# Fitting a helical minibinder to a bacterial adenine methyltransferase

How can straight helices grip a surface made mostly of loops? The site on this bacterial adenine methyltransferase mixes small nonpolar patches and exposed backbone with both acidic and basic side chains. A binder has to cover the nonpolar parts without stranding polar groups away from water, and pairing with one charge can bring it close to another that repels it.

Target sequence: MSGMFGDARVHPKHKSVEWYTPAWIFAALGLTFDMDPCSPHDMESMVPAAIKYTVFDDGLKRHWAGRVWLNPPYGPDTGVWVKRMAEHRCGIALVFSRTDASWFQAAMRSADAVCFLAGRVEFIPGHENKHKKSRCGAGTALFSWGFDCVQGLRKLGDRGVFLEMPKGRA

Starting binder, 64 residues: QKEERKFFSKLREMEKKASPETKKEIRKLMREYVEKSRKMSDPEEKEKLRKKYLEEVEKALKKD

Folding the sequences together gives this model.
Amino acid sequence: MSGMFGDARVHPKHKSVEWYTPAWIFAALGLTFDMDPCSPHDMESMVPAAIKYTVFDDGLKRHWAGRVWLNPPYGPDTGVWVKRMAEHRCGIALVFSRTDASWFQAAMRSADAVCFLAGRVEFIPGHENKHKKSRCGAGTALFSWGFDCVQGLRKLGDRGVFLEMPKGRA
Amino acid sequence: QKEERKFFSKLREMEKKASPETKKEIRKLMREYVEKSRKMSDPEEKEKLRKKYLEEVEKALKKD
């Protein structure tokens, strides 16, 4: 039985890497998107979006149009991105289920639906770290704004728990 | 807005049958629309811009 203080304080394989959403999520949603404003730059992402902005484009400050896919960076800026999506009101955001975070609370109050994914999502590492595997420290949730995006979350079926949110929760 | 969302939905349908080269052209046209429409506040001007770009997409598809 491993003790609390084994090698837990040092985990050299936990470094920042580019992480890509696995293709099965997009297939299950059955949707394409017009824009991904927070796309990784290391290699072509599997997001079915016509317009992709990377860190070099400063997508947070660009004009968002159409149906948006958002997988925001994890960290202090997550909330700014989620707020921008909530203001846009047309798309899907994939985030960790940080239920205590103020931005998560705000998303719950803003979104038309949420799906809490079953199990842990294994994100795909970028080229530099293709041999590494990183499991989420928390569960994953998908928020949707707009009718078609709500129907997309509903299509996830037994892949998660779908909840349609009441109107007027702003 | 609803009209802009309908516009993008139509473009997504039109793009499905395009060759890879024509898809690149359509995506370029979509990006141009987004950048130009950002500077517009008049809904009527935006609608005229959408009609212009829809015609350009249709032309790109006919050459495909």
């Amino acid at each position: 039985m491993s003790g609390m203080f084994g090698d837990a304080r040092v985990h050299p394989k936990h470094k920042s890497v580019e992480w890509y959403t696995p293709a099965w999520i997009f297939a299950a949603l059955g949707l394409t998107f017009d824009m991904d404003p927070c796309s990784p730059h290391d290699m072509e992402s599997m997001v079915p979006a016509a317009i992709k902005y990377t860190v070099f484009d400063d997508g947070l400050k660009r004009h968002w149009a159409g149906r948006v896919w958002l997988n925001p960076p994890y960290g202090p800026d997550t909330g700014v991105w989620v707020k921008r999506m909530a203001e846009h009101r047309c798309g899907i955001a994939l985030v960790f289920s940080r239920t205590d975070a103020s931005w998560f609370q705000a998303a719950m109050r803003s979104a038309d639906a949420v799906c809490f994914l079953a199990g842990r999502v294994e994100f795909i590492p970028g080229h530099e770290n293709k041999h590494k595997k990183s499991r989420c420290g928390a569960g994953t949730a998908l928020f949707s704004w707009g009718f078609d995006c709500v129907q997309g979350l509903r299509k996830l079926g037994d892949r998660g728990v779908f909840l349609e949110m009441p109107k007027g929760r702003a | 807005q609803k009209e802009e969302r309908k516009f993008f939905s139509k473009l997504r349908e039109m793009e499905k049958k395009a060759s890879p080269e024509t898809k690149k052209e359509i995506r370029k046209l979509m990006r141009e629309y987004v950048e130009k429409s950002r500077k517009m506040s008049d809904p009527e001007e935006k609608e005229k811009l959408r009609k212009k770009y829809l015609e350009e997409v249709e032309k790109a598809l006919k050459k495909d």

The binder's first helix lies along target residues T32, D34, A65, G66, R67, H88 and C90. Its second helix faces the target's M35, A50, R62 and H63. Each mutant is built on and compared with the reference, the best design up to that point. All structures and outcomes here are predictions from a model, and none has been checked by experiment.

## 1. R5T, R12E, R31M and E35W

Binder R5 hydrogen-bonds to the backbone of target H88 and rests on C90. R12 lies against the target's T32, D34 and R67, forming a salt bridge with D34. R31 grazes target residues I51 to Y53, and E35 pairs with target R62.

The mutant ranks lower, and the model cannot place it reliably. Losing the salt bridges on both helices is a plausible cause, though the mutations cannot be judged separately.

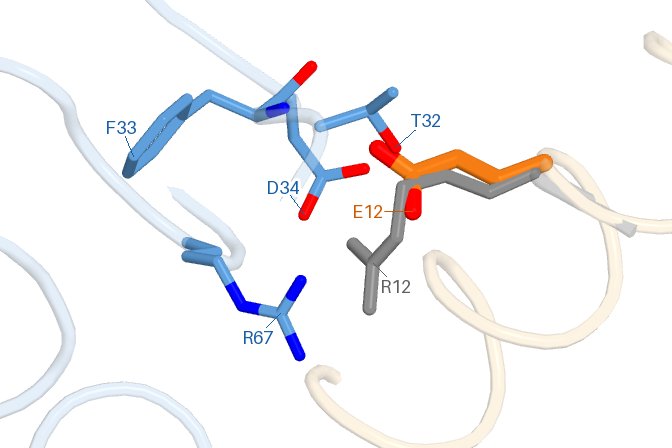
R12E, overlaid on the reference pose near target T32, D34 and R67, with the old side chain gray, the new one orange and target residues blue. The close-ups each come from a single predicted structure, whose polar contacts are dashed; a bond that most other predictions lack is treated as absent in the text.

## 2. F8L, E15D, M30L and V34A

The binder's F8 covers target D34, A65 and G66. M30 touches target A50, which E15 only brushes, and V34 sits on target M35 and H63.

This combination is predicted to weaken binding, and no dependable pose emerges. Each replacement has less reach than the original, so the helices may no longer meet the surface closely.

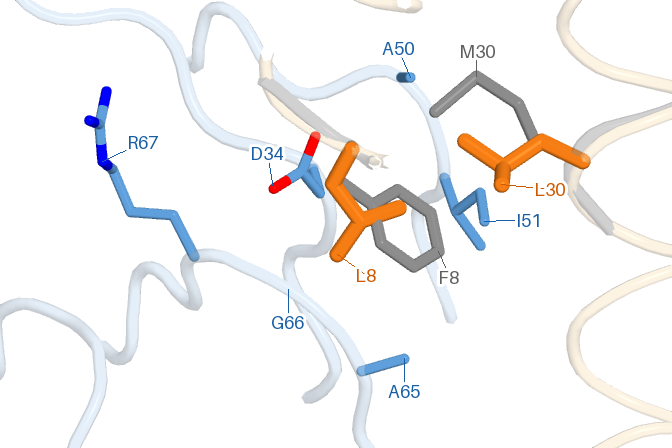
F8L and M30L, overlaid on the reference pose near target D34, A50, A65 and G66.

## 3. R12P and R38K

R12 supplies the salt bridge to target D34, while the binder's R38 leans on target H63.

The result is expected to be a weaker binder, with an uncertain position on the target. Lysine keeps the charge at 38, but proline at 12 gives up the ion pair and a backbone NH. Either substitution could contribute.

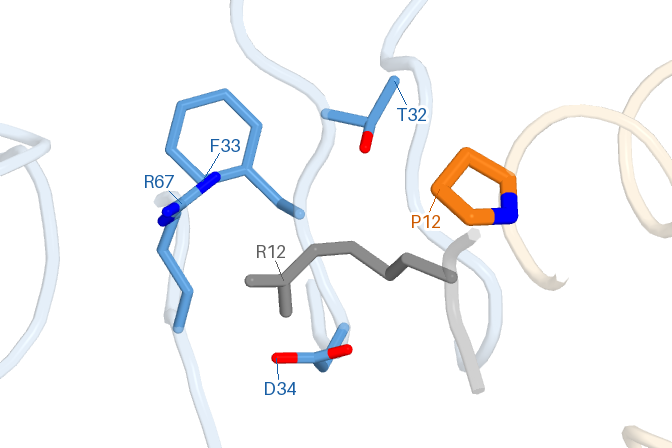
R12P, overlaid on the reference pose near target T32, D34 and R67.

## 4. R5K, R12Y, K36T and R38Y

The three binder arginines contact target H88, D34 and H63, respectively. K36 has no lasting contact.

The mutant ranks lower and lacks a well-defined binding mode. Tyrosine cannot replace the charge that pairs with D34, which may be part of the explanation. The starting design remains the reference.

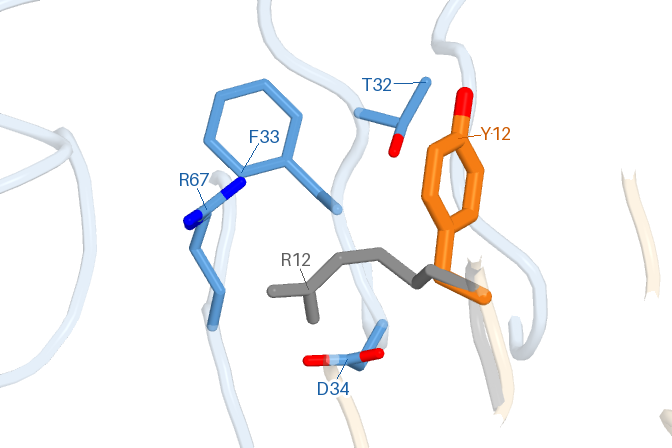
R12Y, overlaid on the reference pose near target T32, D34 and R67.

## 5. R38Q

Only R38 changes, the second-helix residue that lies against target H63.

This mutation is predicted to strengthen binding greatly, and the mutant becomes the reference. Q38 still touches H63, and binder E4 now packs against that histidine too, although E35 loses its salt bridge to target R62. A shorter, neutral side chain probably fits better beside H63 and avoids placing positive charge near R62. The large gain despite a lost salt bridge shows that ion pairs alone are a poor guide to an interface.

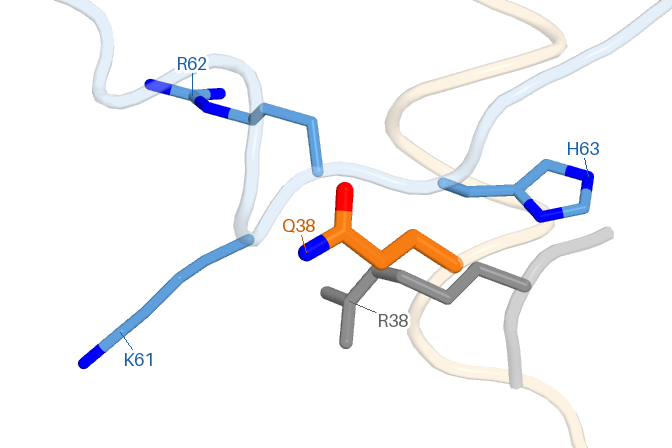
R38Q beside target K61, R62 and H63.

## 6. F8K, R12Y, R27Q and V34L

F8 covers the target's A65 and G66, R12 pairs with D34, and R27 touches A50. In this reference, binder V34 rests on target M35 and I51.

The mutant ranks far lower, with no trustworthy pose. A charge on the patch that F8 covered, a missing salt bridge and extra bulk at 34 are all possible causes.

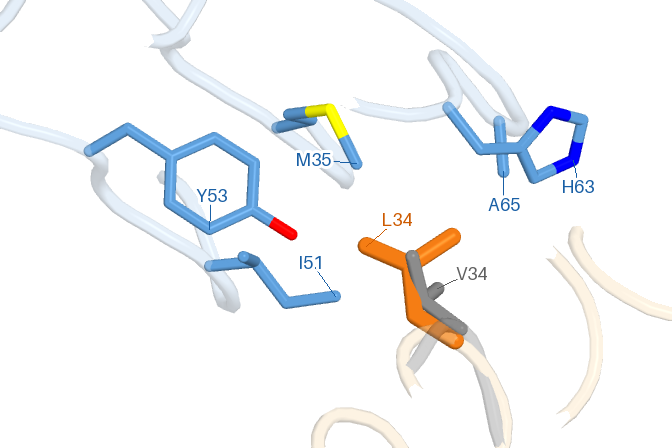
V34L, overlaid on the reference pose near target M35, I51 and H63.

## 7. M30F

Binder M30 packs against the small side chain of target A50.

With phenylalanine here, the design is expected to be a much weaker binder, and its placement becomes unreliable. Both residues are hydrophobic, so the likely problem is shape. Methionine can bend to fit a space that a rigid ring may overfill.

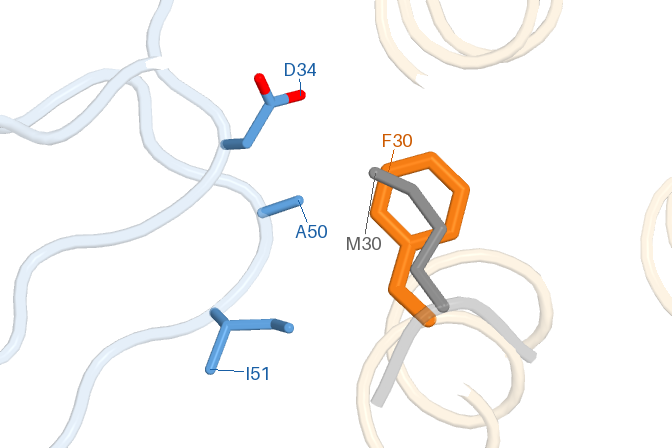
M30F beside target D34, A50 and I51.

## 8. Q1L, E4R, F8W and R12E

Q1 skims target H88, and E4 hydrogen-bonds to target H63 while touching A65. F8 lies over the target's A65 and G66, and R12 pairs with D34.

Together the mutations are predicted to weaken binding sharply, and the model settles on no pose. Glutamate at 12 would face an aspartate, but the charge reversal at 4 or the larger ring at 8 could matter as much.

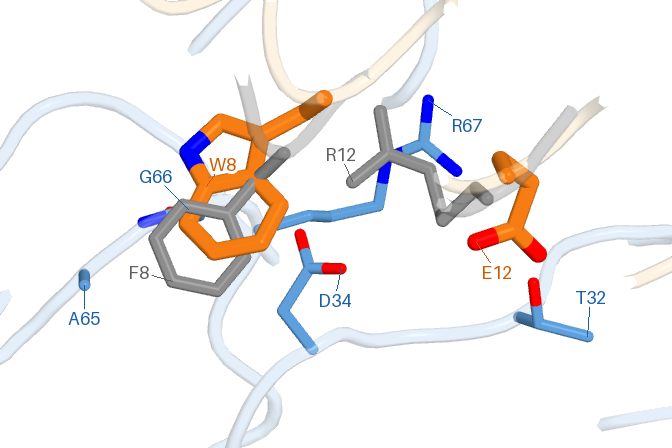
F8W and R12E, overlaid on the reference pose near target D34, A65, G66 and R67.

## 9. Q1N and Q38H

Q1 makes only glancing contact with target H88, and Q38 sits against target H63.

The mutant ranks lower. N1 has no persistent contact. H38 still meets H63, but binder E4 loses its packing there, and V34 loses its contact with target I51. The stiffer ring may shift the helices, which would suggest that position 38 needs a suitable shape as well as little charge. An effect of Q1N cannot be excluded.

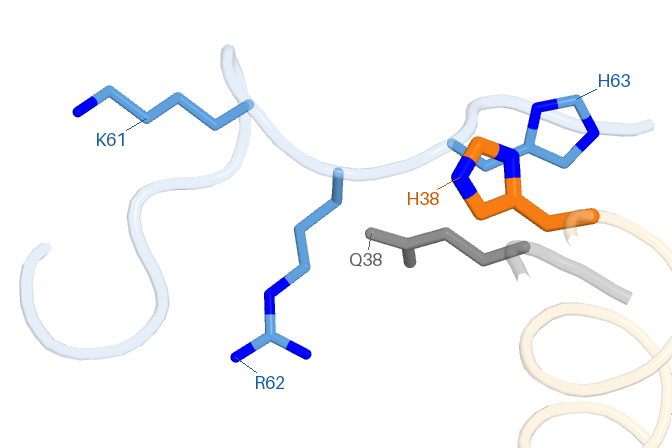
Q38H beside target K61, R62 and H63.

## 10. F8N

The ring of binder F8 spans target D34, A65 and G66.

Asparagine makes the mutant rank much lower and leaves its docking uncertain. Alanine and glycine offer no polar side chains to pair with, so a short amide probably gives up nonpolar contact and gains little in return.

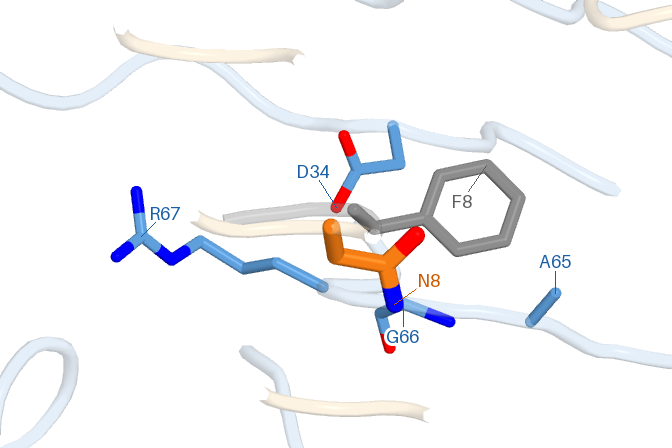
F8N, overlaid on the reference pose near target D34, A65 and G66.

## 11. R5D, R12G, M30V and V34Y

R5 binds the backbone of target H88, and R12 pairs with target D34. On the second helix, M30 meets the target's A50, and V34 meets M35 and I51.

This mutant is expected to be a far weaker binder, and no convincing complex is found. Glycine removes the salt bridge and favors helices poorly, while valine at 30 and tyrosine at 34 reshape the nonpolar face. Any of the four changes may be responsible.

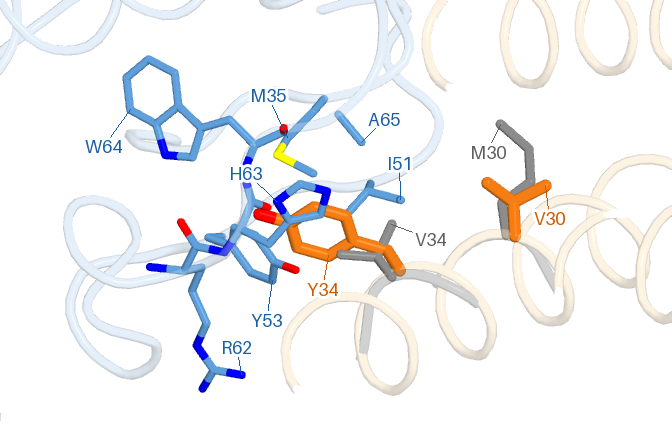
V34Y and M30V, overlaid on the reference pose near target M35, I51 and H63.

## 12. R31H and V34D

Binder R31 and V34 both touch target I51, and V34 also reaches M35.

The pair is predicted to weaken binding severely, leaving the pose unresolved. Aspartate would bring a charge against nonpolar side chains, and histidine lacks arginine's reach. Both could be costly.

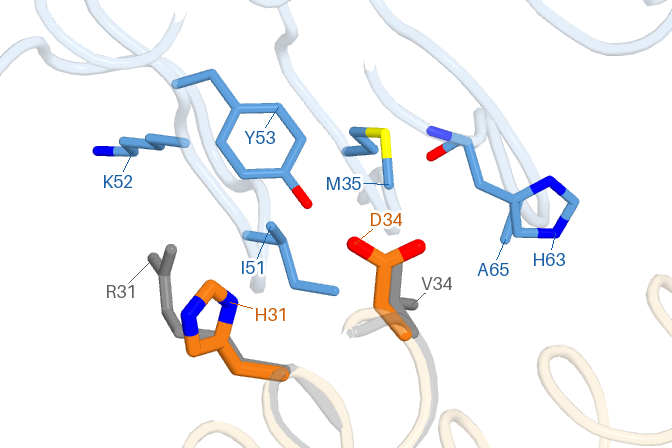
V34D and R31H, overlaid on the reference pose near target M35, I51 and Y53.

## 13. F8M and K16N

F8 occupies the patch formed by target D34, A65 and G66. K16, two helical turns along, makes no regular contact.

The mutant ranks higher and becomes the reference. M8 covers the same patch, and N16 adds a hydrogen bond to target T32. Binder R12 gains packing on target T32 and F33, and R31 on target Y53. Methionine apparently supplies the nonpolar cover that asparagine could not, so an aromatic ring seems unnecessary. The gain could come from either mutation or both.

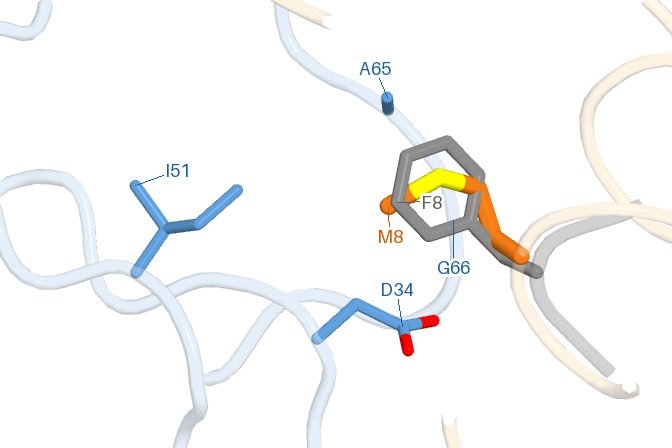
F8M beside target D34, A65 and G66.

## 14. R31L and E56K

R31 now lies along target I51 and Y53, hydrogen-bonds to the backbone of K52 and forms a salt bridge with D57, while sitting near the like charge of R62. Binder E56, on the third helix, has no stable target contact.

The mutant ranks far lower and cannot be positioned with confidence. R31L is the likelier cause because it alters the interface directly.

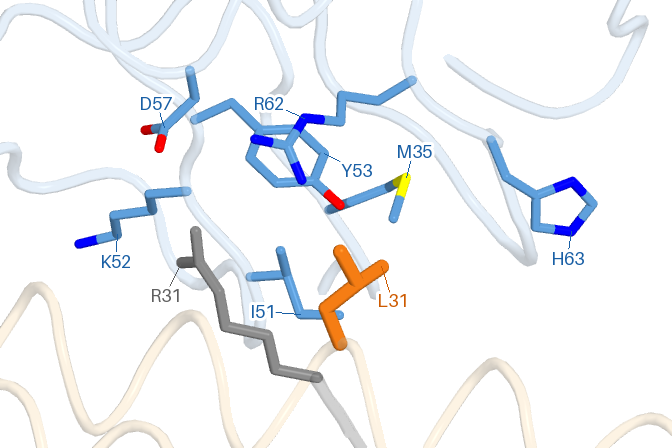
R31L beside target I51, K52, Y53, D57 and R62.

## 15. R31L

Here E56 is kept, and only R31 changes, with its contacts to target I51, K52, Y53 and D57.

This too is expected to be a much weaker binder, again without a reliable pose. R31L is therefore enough for a large loss. Leucine might still touch I51, but it cannot donate a side-chain hydrogen bond or pair with D57. Those interactions appear to outweigh any repulsion from target R62.

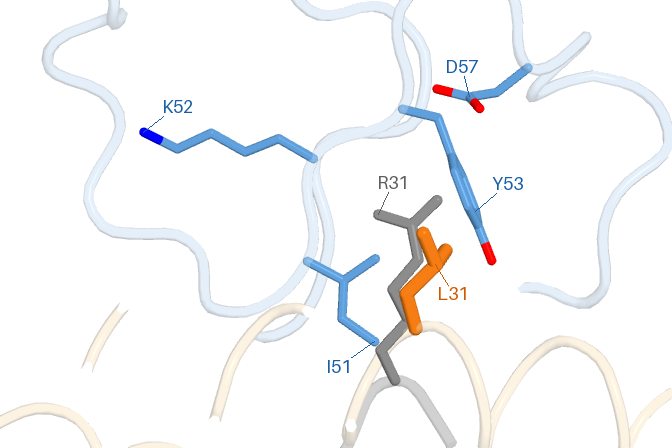
R31L beside target I51, K52, Y53 and D57.

## 16. R5N, E13P, E35D and A60V

R5 hydrogen-bonds to the backbone of target H88 and touches C90. E35 pairs with target R62 again in this reference. The binder's E13 and A60 make no consistent contact.

These mutations are predicted to strengthen binding, and all four carry into the new reference. N5 rests on target G66 and hydrogen-bonds to its backbone, and D35 keeps the R62 salt bridge. N16 gains packing on target T32, while R12 loses packing on T32, F33 and D34 but keeps its salt bridge.

The new backbone bond may seat the first helix better, though no mutation is isolated. P13 and V60 stay clear of the target, and the contacts do not explain why a proline is tolerated in this helix.

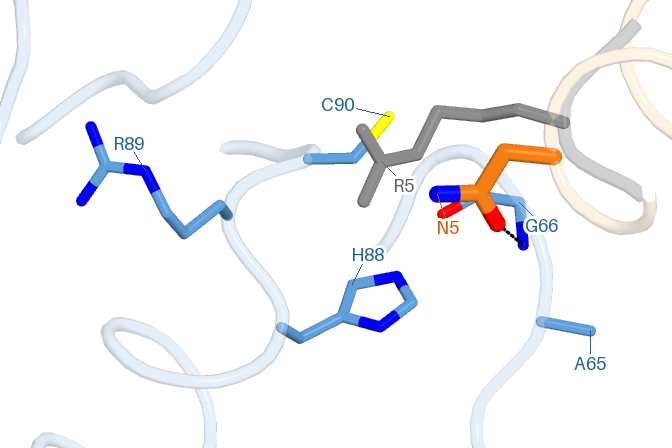
R5N beside target G66, H88 and C90.

## 17. R31L

In the updated reference, R31 still packs on target I51 and Y53 and pairs with D57, but the K52 backbone bond is absent.

The mutant ranks far lower, and its pose is uncertain. Since the penalty persists when there is no K52 bond to lose, arginine's reach and its salt bridge are probably what matter most.

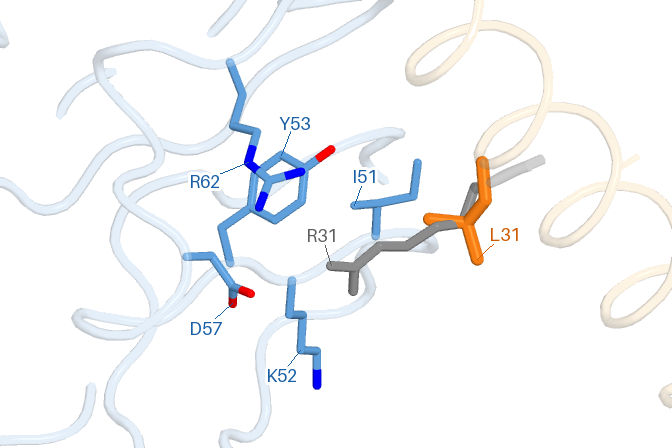
R31L beside target I51, Y53, D57 and R62.

## 18. K6E, E15H, V34A and D35E

K6 has no sustained contact, and E15 just reaches target A50. V34 rests on target I51, and D35 pairs with target R62.

The combination is predicted to weaken binding greatly and yields no credible pose. Glutamate at 35 has paired with R62 before, so lost nonpolar contact at 34 is a likelier cause, though the changes at 6 and 15 may also count.

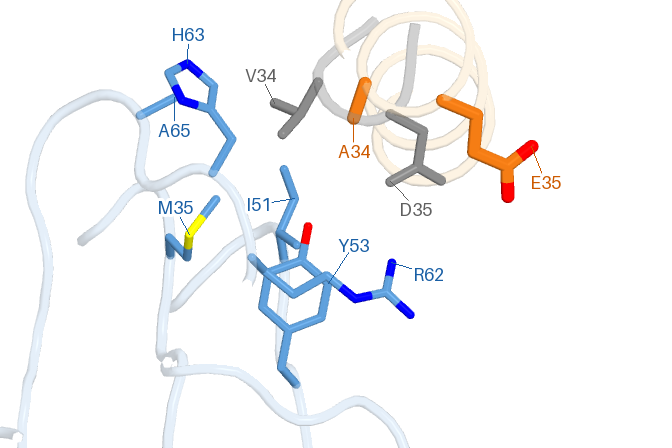
V34A and D35E, overlaid on the reference pose near target I51, R62 and H63.

## 19. Q1Y, E4D, E15R and R31S

Q1 now hydrogen-bonds to target H88, and E4 to target H63. E15 lightly touches the target's A50, and R31 bridges to D57 across I51 and Y53.

The mutant is expected to be a far weaker binder, with no secure placement. Serine cannot make the D57 salt bridge, consistent with the R31L results, and the hydrogen bonds to the histidines may suffer too.

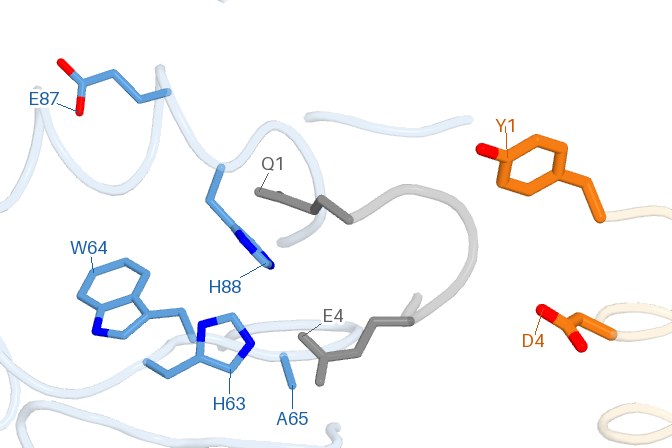
Q1Y and E4D, overlaid on the reference pose near target H63, A65 and H88.

## What this target wants from a binder

The best design is mutant 16, which carries R5N, F8M, E13P, K16N, E35D, R38Q and A60V. It ranks far higher than the start, and its interface is predicted with confidence.

Final binder: QKEENKFMSKLRPMENKASPETKKEIRKLMREYVDKSQKMSDPEEKEKLRKKYLEEVEKVLKKD

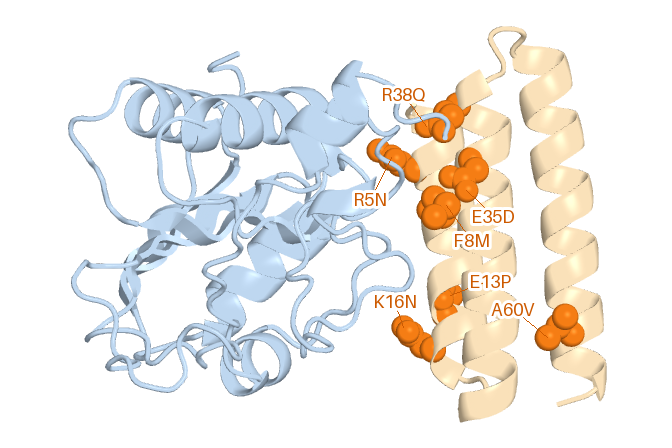
The final complex, with the target pale blue, the binder pale orange and side chains that differ from the start as orange spheres.

The predictions favor a flexible nonpolar core edged with well-placed polar groups, and single mutations give the clearest evidence. Binder position 8 needs nonpolar cover for target A65 and G66, from methionine or phenylalanine. Position 30 suits methionine against target A50 and I51. Position 31 favors arginine, which lies along target I51 and Y53 and pairs with D57. Position 38 favors glutamine, which in the final model packs on target H63 and hydrogen-bonds to its backbone.

Other preferences are less certain because they rest on contacts and combined mutations. On the binder, V34 covers target I51 and R27 touches target A50. R12 pairs with target D34, and an acid at 35 with target R62. The binder's Q1, E4, N5 and N16 hydrogen-bond to the target's H88, H63, G66 and T32, respectively.

The changes to avoid, according to the predictions, are a short polar residue at 8, a bulky ring at 30, leucine in place of arginine at 31 and a return to arginine at 38. Replacing R12 or V34 also looks risky, since every mutant that does so ranks lower, although each carries other changes as well.